Designing a nanobody against a YdhG-like domain-containing protein

The target is a YdhG-like domain-containing protein from Gammaproteobacteria: MLRGAENSEMLREYYEILVTPEAKHALLYMIGWASTLKGYDCFPSSHGYIKDFRFLREDDCDFAFIPNQKWMLFYFRKPCLRLQKFSREEIFGRIPDVKENANGEFTVRLKSMSDVMRLANYIES

The starting nanobody, numbered sequentially rather than by an antibody scheme: QLQLVESGGGLVQAGGSMRLSCAASRNISDLYMGWHRQAPGKQRELVAKILEELTFYADSVKGRFTISRDNTKNTVYLQMNSLKVEDTAVYYCAAQRPFSDPGYWGQGTQVTVSS

This is the structural model for those sequences.
Amino acid sequence: MLRGAENSEMLREYYEILVTPEAKHALLYMIGWASTLKGYDCFPSSHGYIKDFRFLREDDCDFAFIPNQKWMLFYFRKPCLRLQKFSREEIFGRIPDVKENANGEFTVRLKSMSDVMRLANYIES
Amino acid sequence: QLQLVESGGGLVQAGGSMRLSCAASRNISDLYMGWHRQAPGKQRELVAKILEELTFYADSVKGRFTISRDNTKNTVYLQMNSLKVEDTAVYYCAAQRPFSDPGYWGQGTQVTVSS
Repeated sequence: MLRGAENSEMLREYYEILVTPEAKHALLYMIGWASTLKGYDCFPSSHGYIKDFRFLREDDCDFAFIPNQKWMLFYFRKPCLRLQKFSREEIFGRIPDVKENANGEFTVRLKSMSDVMRLANYIES
Repeated sequence: QLQLVESGGGLVQAGGSMRLSCAASRNISDLYMGWHRQAPGKQRELVAKILEELTFYADSVKGRFTISRDNTKNTVYLQMNSLKVEDTAVYYCAAQRPFSDPGYWGQGTQVTVSS
């Protein structure tokens, strides 16, 4: 939806992957927020067998998410961890139910619009 | 390092069922897991993949095959029902980190479907 027909088709596919009204509303809020986020180029992407949504700061993918039926699986990717604001302590303190994966990145399941709003408030603060 | 070991293959009559297992040497809860297959003389093809609860299936197996995972046992399964002779292949378990190209592969398990 943000650029070209291919992006709109991919985002419609993401909407249909999500099966709960709460997760669908969360996606719509996420896309709207991402389209206005300063300093980031945001778009749906496909790489091999993986379909995702990426937040690029120049050449760095700071964040991404993968739609997953009842939630969006959101990632704090390694490039964002080089920014002082996004330390392990800050992420765990500001975002509930965060997990650290074996690759040293952090994930959270965003199940509702309020989950996305909390995330957006942290990222923009 | 991640190691993957498939099991459960063998000979089955057409119309039958079989379950493949893929045991991982460490926690796989954050990985994209999949099953691929390669029939004699053919290219390896994706059969099914899973990340958390999101699943994908090749058109040729939709409705007949089900991928699932048990993260407490570090194991991925492929339940194959209504098997056809065309399903005869070596089946490989694969693992991939999201946003990454390189994958990890098992050695494969033979599935032979007889008429």

All structures here are computed rather than measured, as is every verdict on whether a mutation strengthens, weakens or preserves binding.

1. Would ordering R26->K/E52->Y give you a better binder than the starting design? No, the prediction is an equivalent binder. In the binder's CDR2, E52 hydrogen-bonds to target W71, rests against target L73 and forms a salt bridge with target R109. Tyrosine keeps only the L73 contact, while lysine at position 26 in CDR1 gives up a faint touch on target A102. The contacts do not explain why these losses cost so little. The start remains the running best.

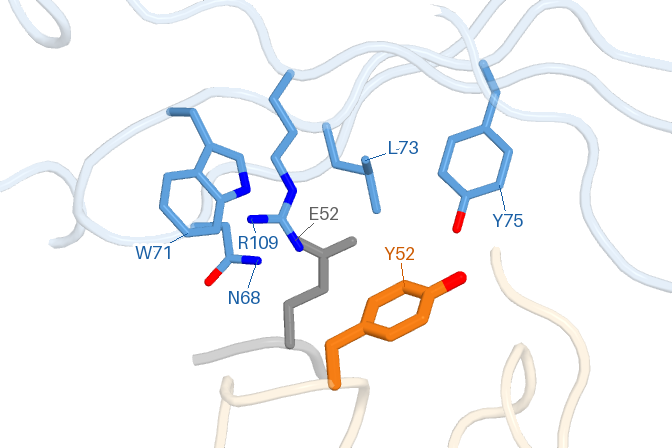
E52->Y near target N68, W71, L73, Y75 and R109, with the old side chain in gray, the new one in orange and target residues in blue. Only one of the repeated predictions is pictured each time, with dashes for its possible hydrogen bonds; a bond that most other predictions lack is treated as absent in the text.

2. Does D30->F/L54->N sacrifice binding strength? No, predicted strength is preserved. Binder D30, in CDR1, lies against target N101 and hydrogen-bonds to the backbone of A102. Phenylalanine cannot make that bond, but it spreads across target N101, A102 and N103, which may compensate. In CDR2, asparagine at position 54 still touches and hydrogen-bonds to target N68. Neither mutation is carried forward.

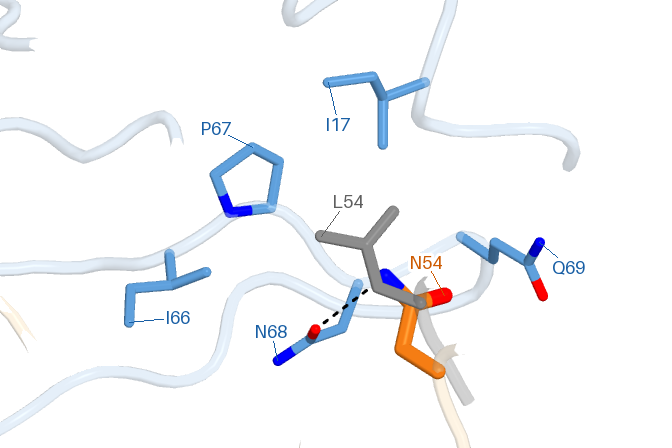
L54->N with target I17, I66, P67, N68 and Q69.

3. What would you expect if L51->R/D101->L were applied to the binder? Expect weaker binding, most likely. Binder L51, in CDR2, sits against target I66 and makes a backbone hydrogen bond to N68, while binder D101 in CDR3 only grazes target H47. The variant cannot be placed reliably on the target, so its contacts are unknown. A charged arginine beside a hydrophobic isoleucine is a plausible problem, though either mutation could be responsible.

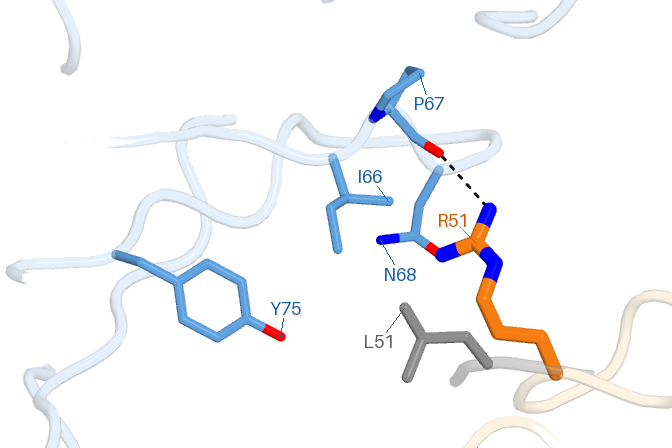
L51->R with target I66, P67, N68 and Y75.

4. Would L54->F/R97->V give you a better binder than you have now? No, it is modelled as about equal. Phenylalanine at binder position 54 reaches across target N68, Q69 and W71 but loses the backbone hydrogen bond to N68, perhaps an even trade. In CDR3, R97 leans on target N103, which the shorter valine hardly reaches. The start is still the running best.

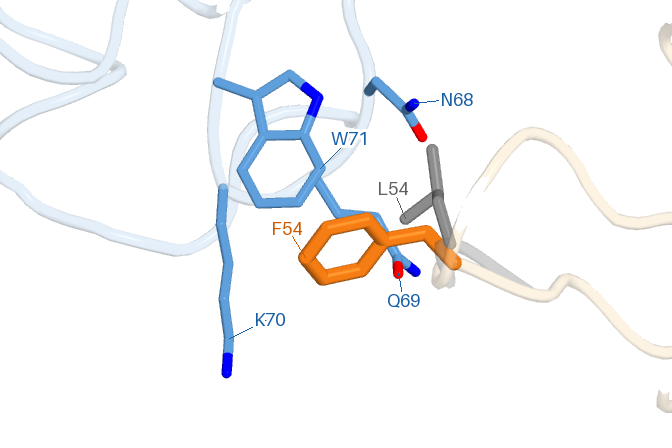
L54->F with target N68, Q69, K70 and W71, the old binder overlaid on the new pose.

5. Does F56->V/G103->Y cost binding strength? No, predicted strength improves. Binder F56, in CDR2, has no lasting contact with the target, whereas the compact valine settles against the aromatic loop residue Y49 of the target. Binder position 103, in CDR3, has no consistent target partner before or after, although replacing a flexible glycine could steady the loop. Either effect may matter, and both mutations enter the running best.

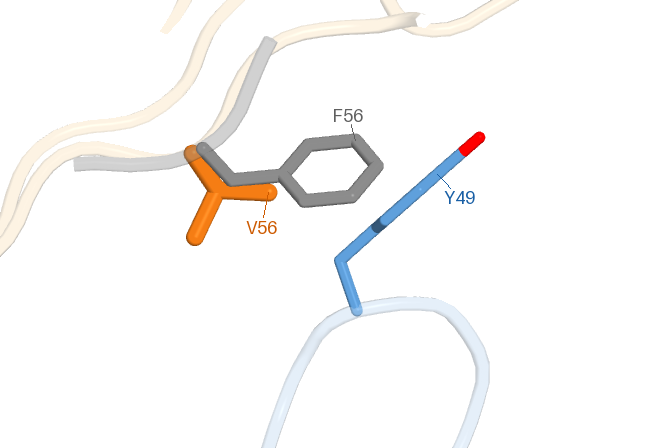
F56->V with target Y49.

6. What would you expect from adding E52->W/A58->L to the new running best? Expect weaker binding, probably. Tryptophan at binder position 52 covers target N68, W71 and L73 but forfeits the hydrogen bond to W71 and the salt bridge with R109. Its neighbours suffer too: binder E53 loses its backbone hydrogen bond to N68 and its contact with W71, and binder L54 no longer rests on N68. Position 58 in CDR2 stays off the interface. Since tyrosine is tolerated in round 1, tryptophan's extra bulk is a likelier cause than the lost charge alone.

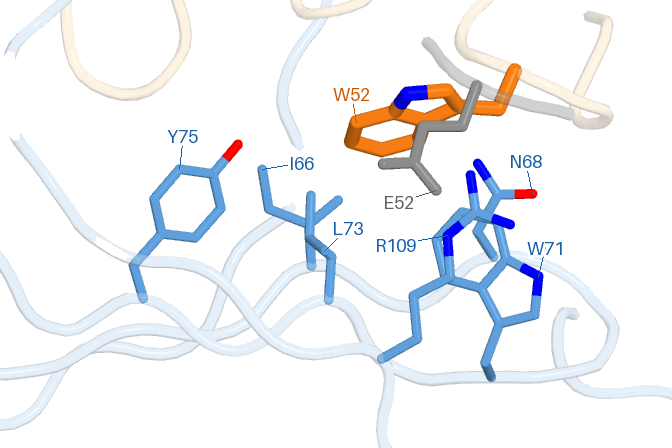
E52->W with target I66, N68, W71, L73, Y75 and R109.

7. Would ordering D30->T/E53->H get you a better binder? No, the prediction is a far worse one. Both mutations replace acidic binder residues at the interface: D30 holds target N101 and A102, and E53 lies against target W71 while its backbone bonds to target N68. No dependable model of the new complex emerges, so the contacts cannot show which mutation does the damage.

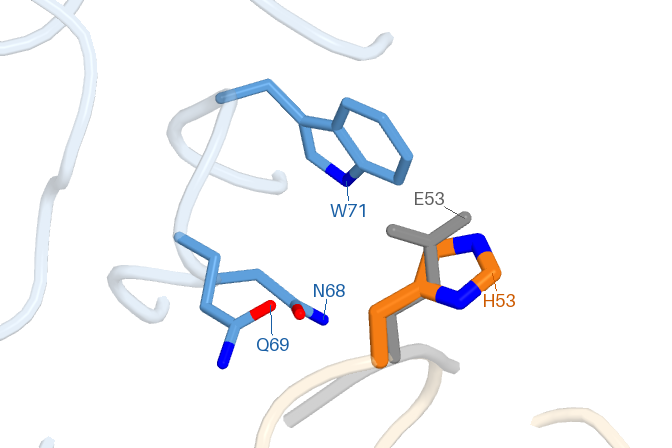
E53->H with target N68, Q69 and W71.

8. Does L51->V/F99->Y sacrifice binding strength? Yes, a great deal of predicted strength is lost. Binder F99, in CDR3, nestles among target D52, A64, I66, Y75 and R77. Tyrosine leaves I66 and Y75 and picks up target H47, while valine at binder position 51 meets target I50 instead of I66. The whole nanobody shifts, pulling its D30 off target N101 and A102 and its Y32 off I50. An added hydroxyl, a shortened aliphatic side chain or both may spoil the hydrophobic fit around I66.

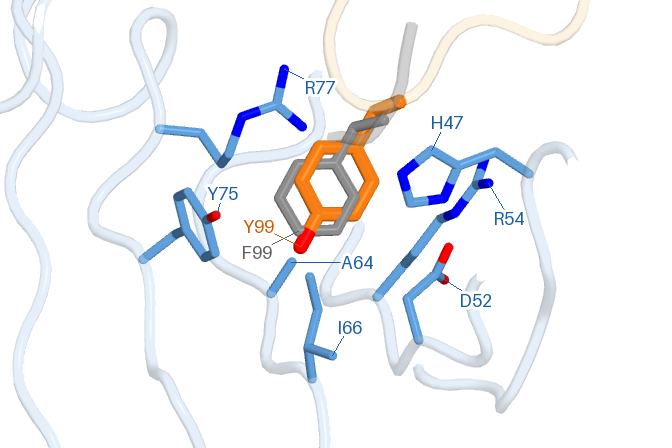
F99->Y with target H47, D52, R54, A64, I66, Y75 and R77.

9. What would you expect if V56->A/R97->K were tested against the target? Binding is predicted to weaken. Alanine at binder position 56 seems too short to keep valine's contact with target Y49, and lysine at 97 leaves target N103 for a glancing touch on I50. Binder E53 also loses its backbone bond to target N68. New contacts from binder K49, Q96 and Y103 to target Y49 and I50 apparently do not make up the difference.

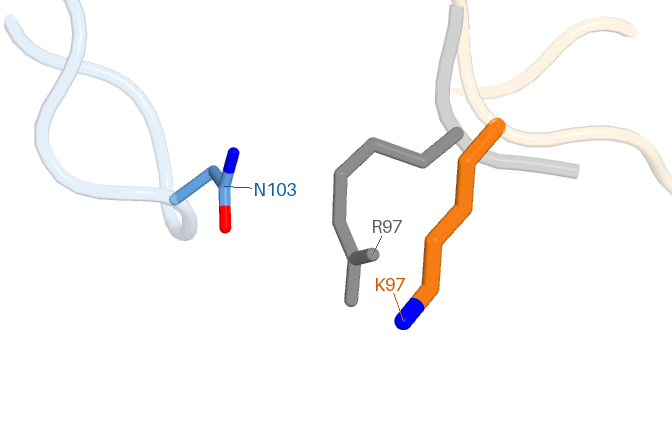
R97->K with target N103.

10. Would ordering T55->A/P102->E give you a better binder than the running best? Yes, a far better one by prediction. Neither position 55 in CDR2 nor position 102 in CDR3 holds on to the target, before or after. Binder L54 does gain contacts with target I17 and Q69, but these hardly explain so large a change. The effect may be indirect, for instance through removing proline's restraint on the backbone. Both mutations are carried forward.

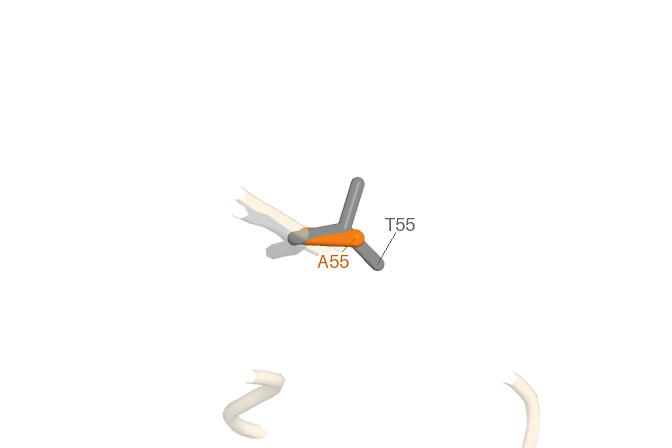
T55->A, with no target residue near enough to draw.

11. Does Y32->F/Q96->D give up binding strength? No, computed strength holds about level. Without its hydroxyl, the ring at position 32 in CDR1 keeps target I50 and adds I66, while aspartate at 96 in CDR3 drops a marginal touch on I50. Binder L51 gains target L73, and binder F99 makes a backbone hydrogen bond to target R77, but binder L54 lets go of target I17 and Q69. Gains and losses may cancel, and the running best is unchanged.

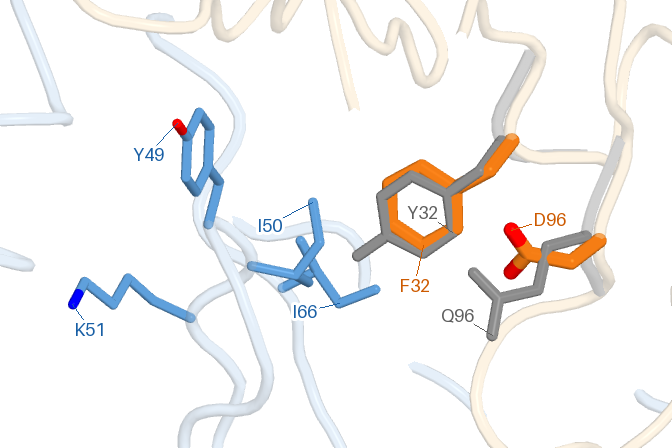
Y32->F/Q96->D with target Y49, I50, K51 and I66.

12. What would you expect if K49->Y/P98->I were applied? Expect much weaker binding. Binder P98, in CDR3, fits against target I66 and Y75, and isoleucine keeps only Y75. Position 49 in CDR2 swaps a slight touch on target I50 for one on N68. The nanobody moves on the target, so that its D30 loses N101 and A102 and its framework residue L46 loses target Y49. Proline's rigid ring may shape the loop beside binder F99, but the bulky new tyrosine could also drive the move.

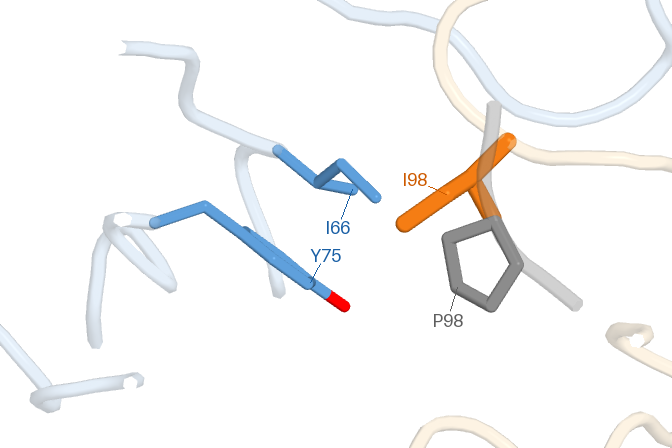
P98->I with target I66 and Y75.

13. Would D30->S/Q96->A be a better binder to order? No, it is predicted to be far worse. Serine at binder position 30 only skims target A102 and N103, losing aspartate's hydrogen bond and its contact with N101. Binder position 96 grazes target I50 either way. In CDR2, E52 loses its bond to target W71, E53 its bond to target N68, and L54 its contact with target I17, although E53 gains a salt bridge with target R109. Rounds 2 and 7 fit the idea that small hydroxyl side chains serve poorly at position 30, but no round isolates it.

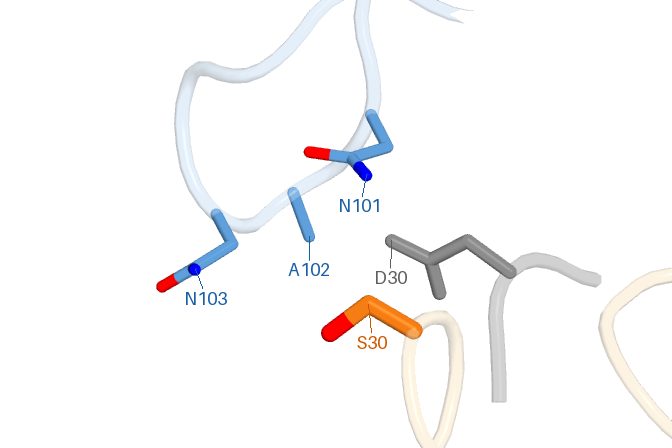
D30->S with target N101, A102 and N103.

14. Does R26->D/L54->V sacrifice binding strength? Yes, modelled strength falls. Valine at binder position 54 still touches target N68 and Q69 but misses I17, and the backbone bonds from binder positions 53 and 54 to N68 both disappear. Unlike the tolerated asparagine and phenylalanine, valine branches right beside the backbone, which may strain this stretch of CDR2. The charge reversal at binder position 26 removes a faint contact with target A102 and could also contribute.

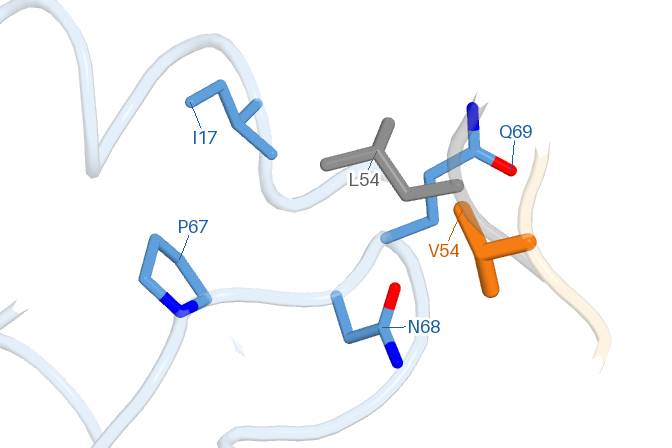
L54->V with target I17, P67, N68 and Q69.

15. What would you expect from R26->Y/Y103->L? Expect far weaker binding, in all likelihood. Binder position 26 again loses its light touch on target A102, and leucine at 103 merely brushes target G48, so the direct contacts explain little. Farther away, binder H36 and Q96 gain hydrogen bonds to target Y49, while binder L51 comes off target I66 and binder E53 off target N68 and W71. That loosening of CDR2 may be the real cost.

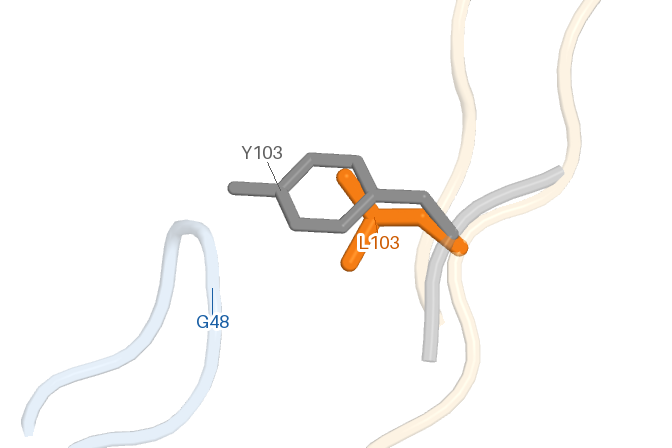
Y103->L with target G48, the old binder overlaid on the new pose.

16. Would ordering Y32->I/E102->L give you a better binder than you have now? Yes, the prediction is a better binder. Isoleucine at binder position 32 keeps the contact with target I50, pairing aliphatic side chains, while leucine at 102 stays clear of the target, as glutamate does. Binder F99 now also lies against target H47 and makes a backbone hydrogen bond to it, which may outweigh binder L54 leaving target I17 and Q69. Both mutations are kept, and their effects cannot be separated.

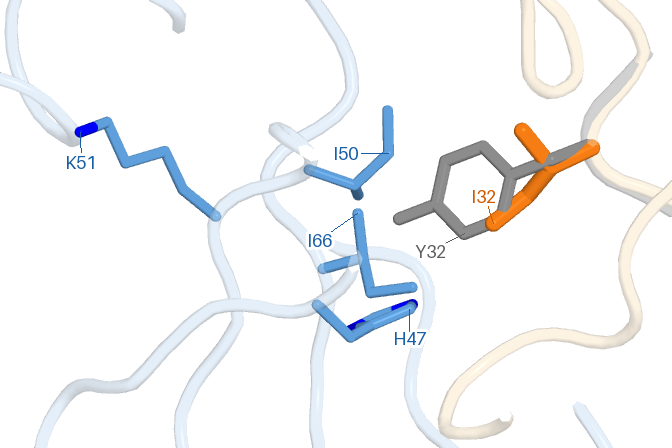
Y32->I with target H47, I50, K51 and I66.

The best design overall comes from round 16. It differs from the start by Y32->I/T55->A/F56->V/P102->L/G103->Y and is predicted to bind far better, with a confidently modelled interface: QLQLVESGGGLVQAGGSMRLSCAASRNISDLIMGWHRQAPGKQRELVAKILEELAVYADSVKGRFTISRDNTKNTVYLQMNSLKVEDTAVYYCAAQRPFSDLYYWGQGTQVTVSS

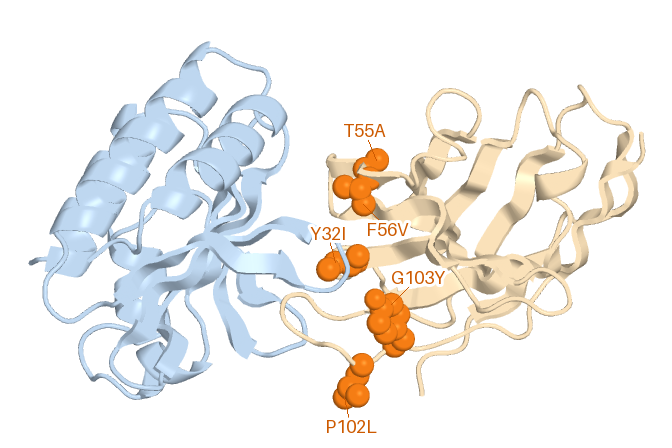
The whole final complex, with the target in pale blue, the binder in pale orange and the side chains that differ from the start as orange spheres.

What, then, does this target want? The predictions favor a hydrophobic centre, with binder F99 among target H47, D52, A64, I66, Y75 and R77, binder P98 against Y75, and binder L51 against I66 and L73. Every round that alters one of these fares worse. Beside them, they favor a CDR2 whose backbone hydrogen-bonds to target N68 from positions 51, 53 and 54, with binder E52 reaching target W71 and R109. In CDR1, they favor aspartate at position 30 against target N101 and A102, with phenylalanine tolerated, and a hydrophobic side chain at 32 against target I50.

Around that core, the predictions favor binder A55, V56, L102 and Y103, although none makes a steady target contact in the final model. They disfavor binder variants with serine or threonine at 30, arginine or valine at 51, tryptophan at 52, histidine at 53, valine at 54 or tyrosine at 99, bearing in mind that each comes paired with another mutation. The recurring warning signs are CDR2 losing its backbone hold on target N68 and binder position 30 slipping off target N101 and A102.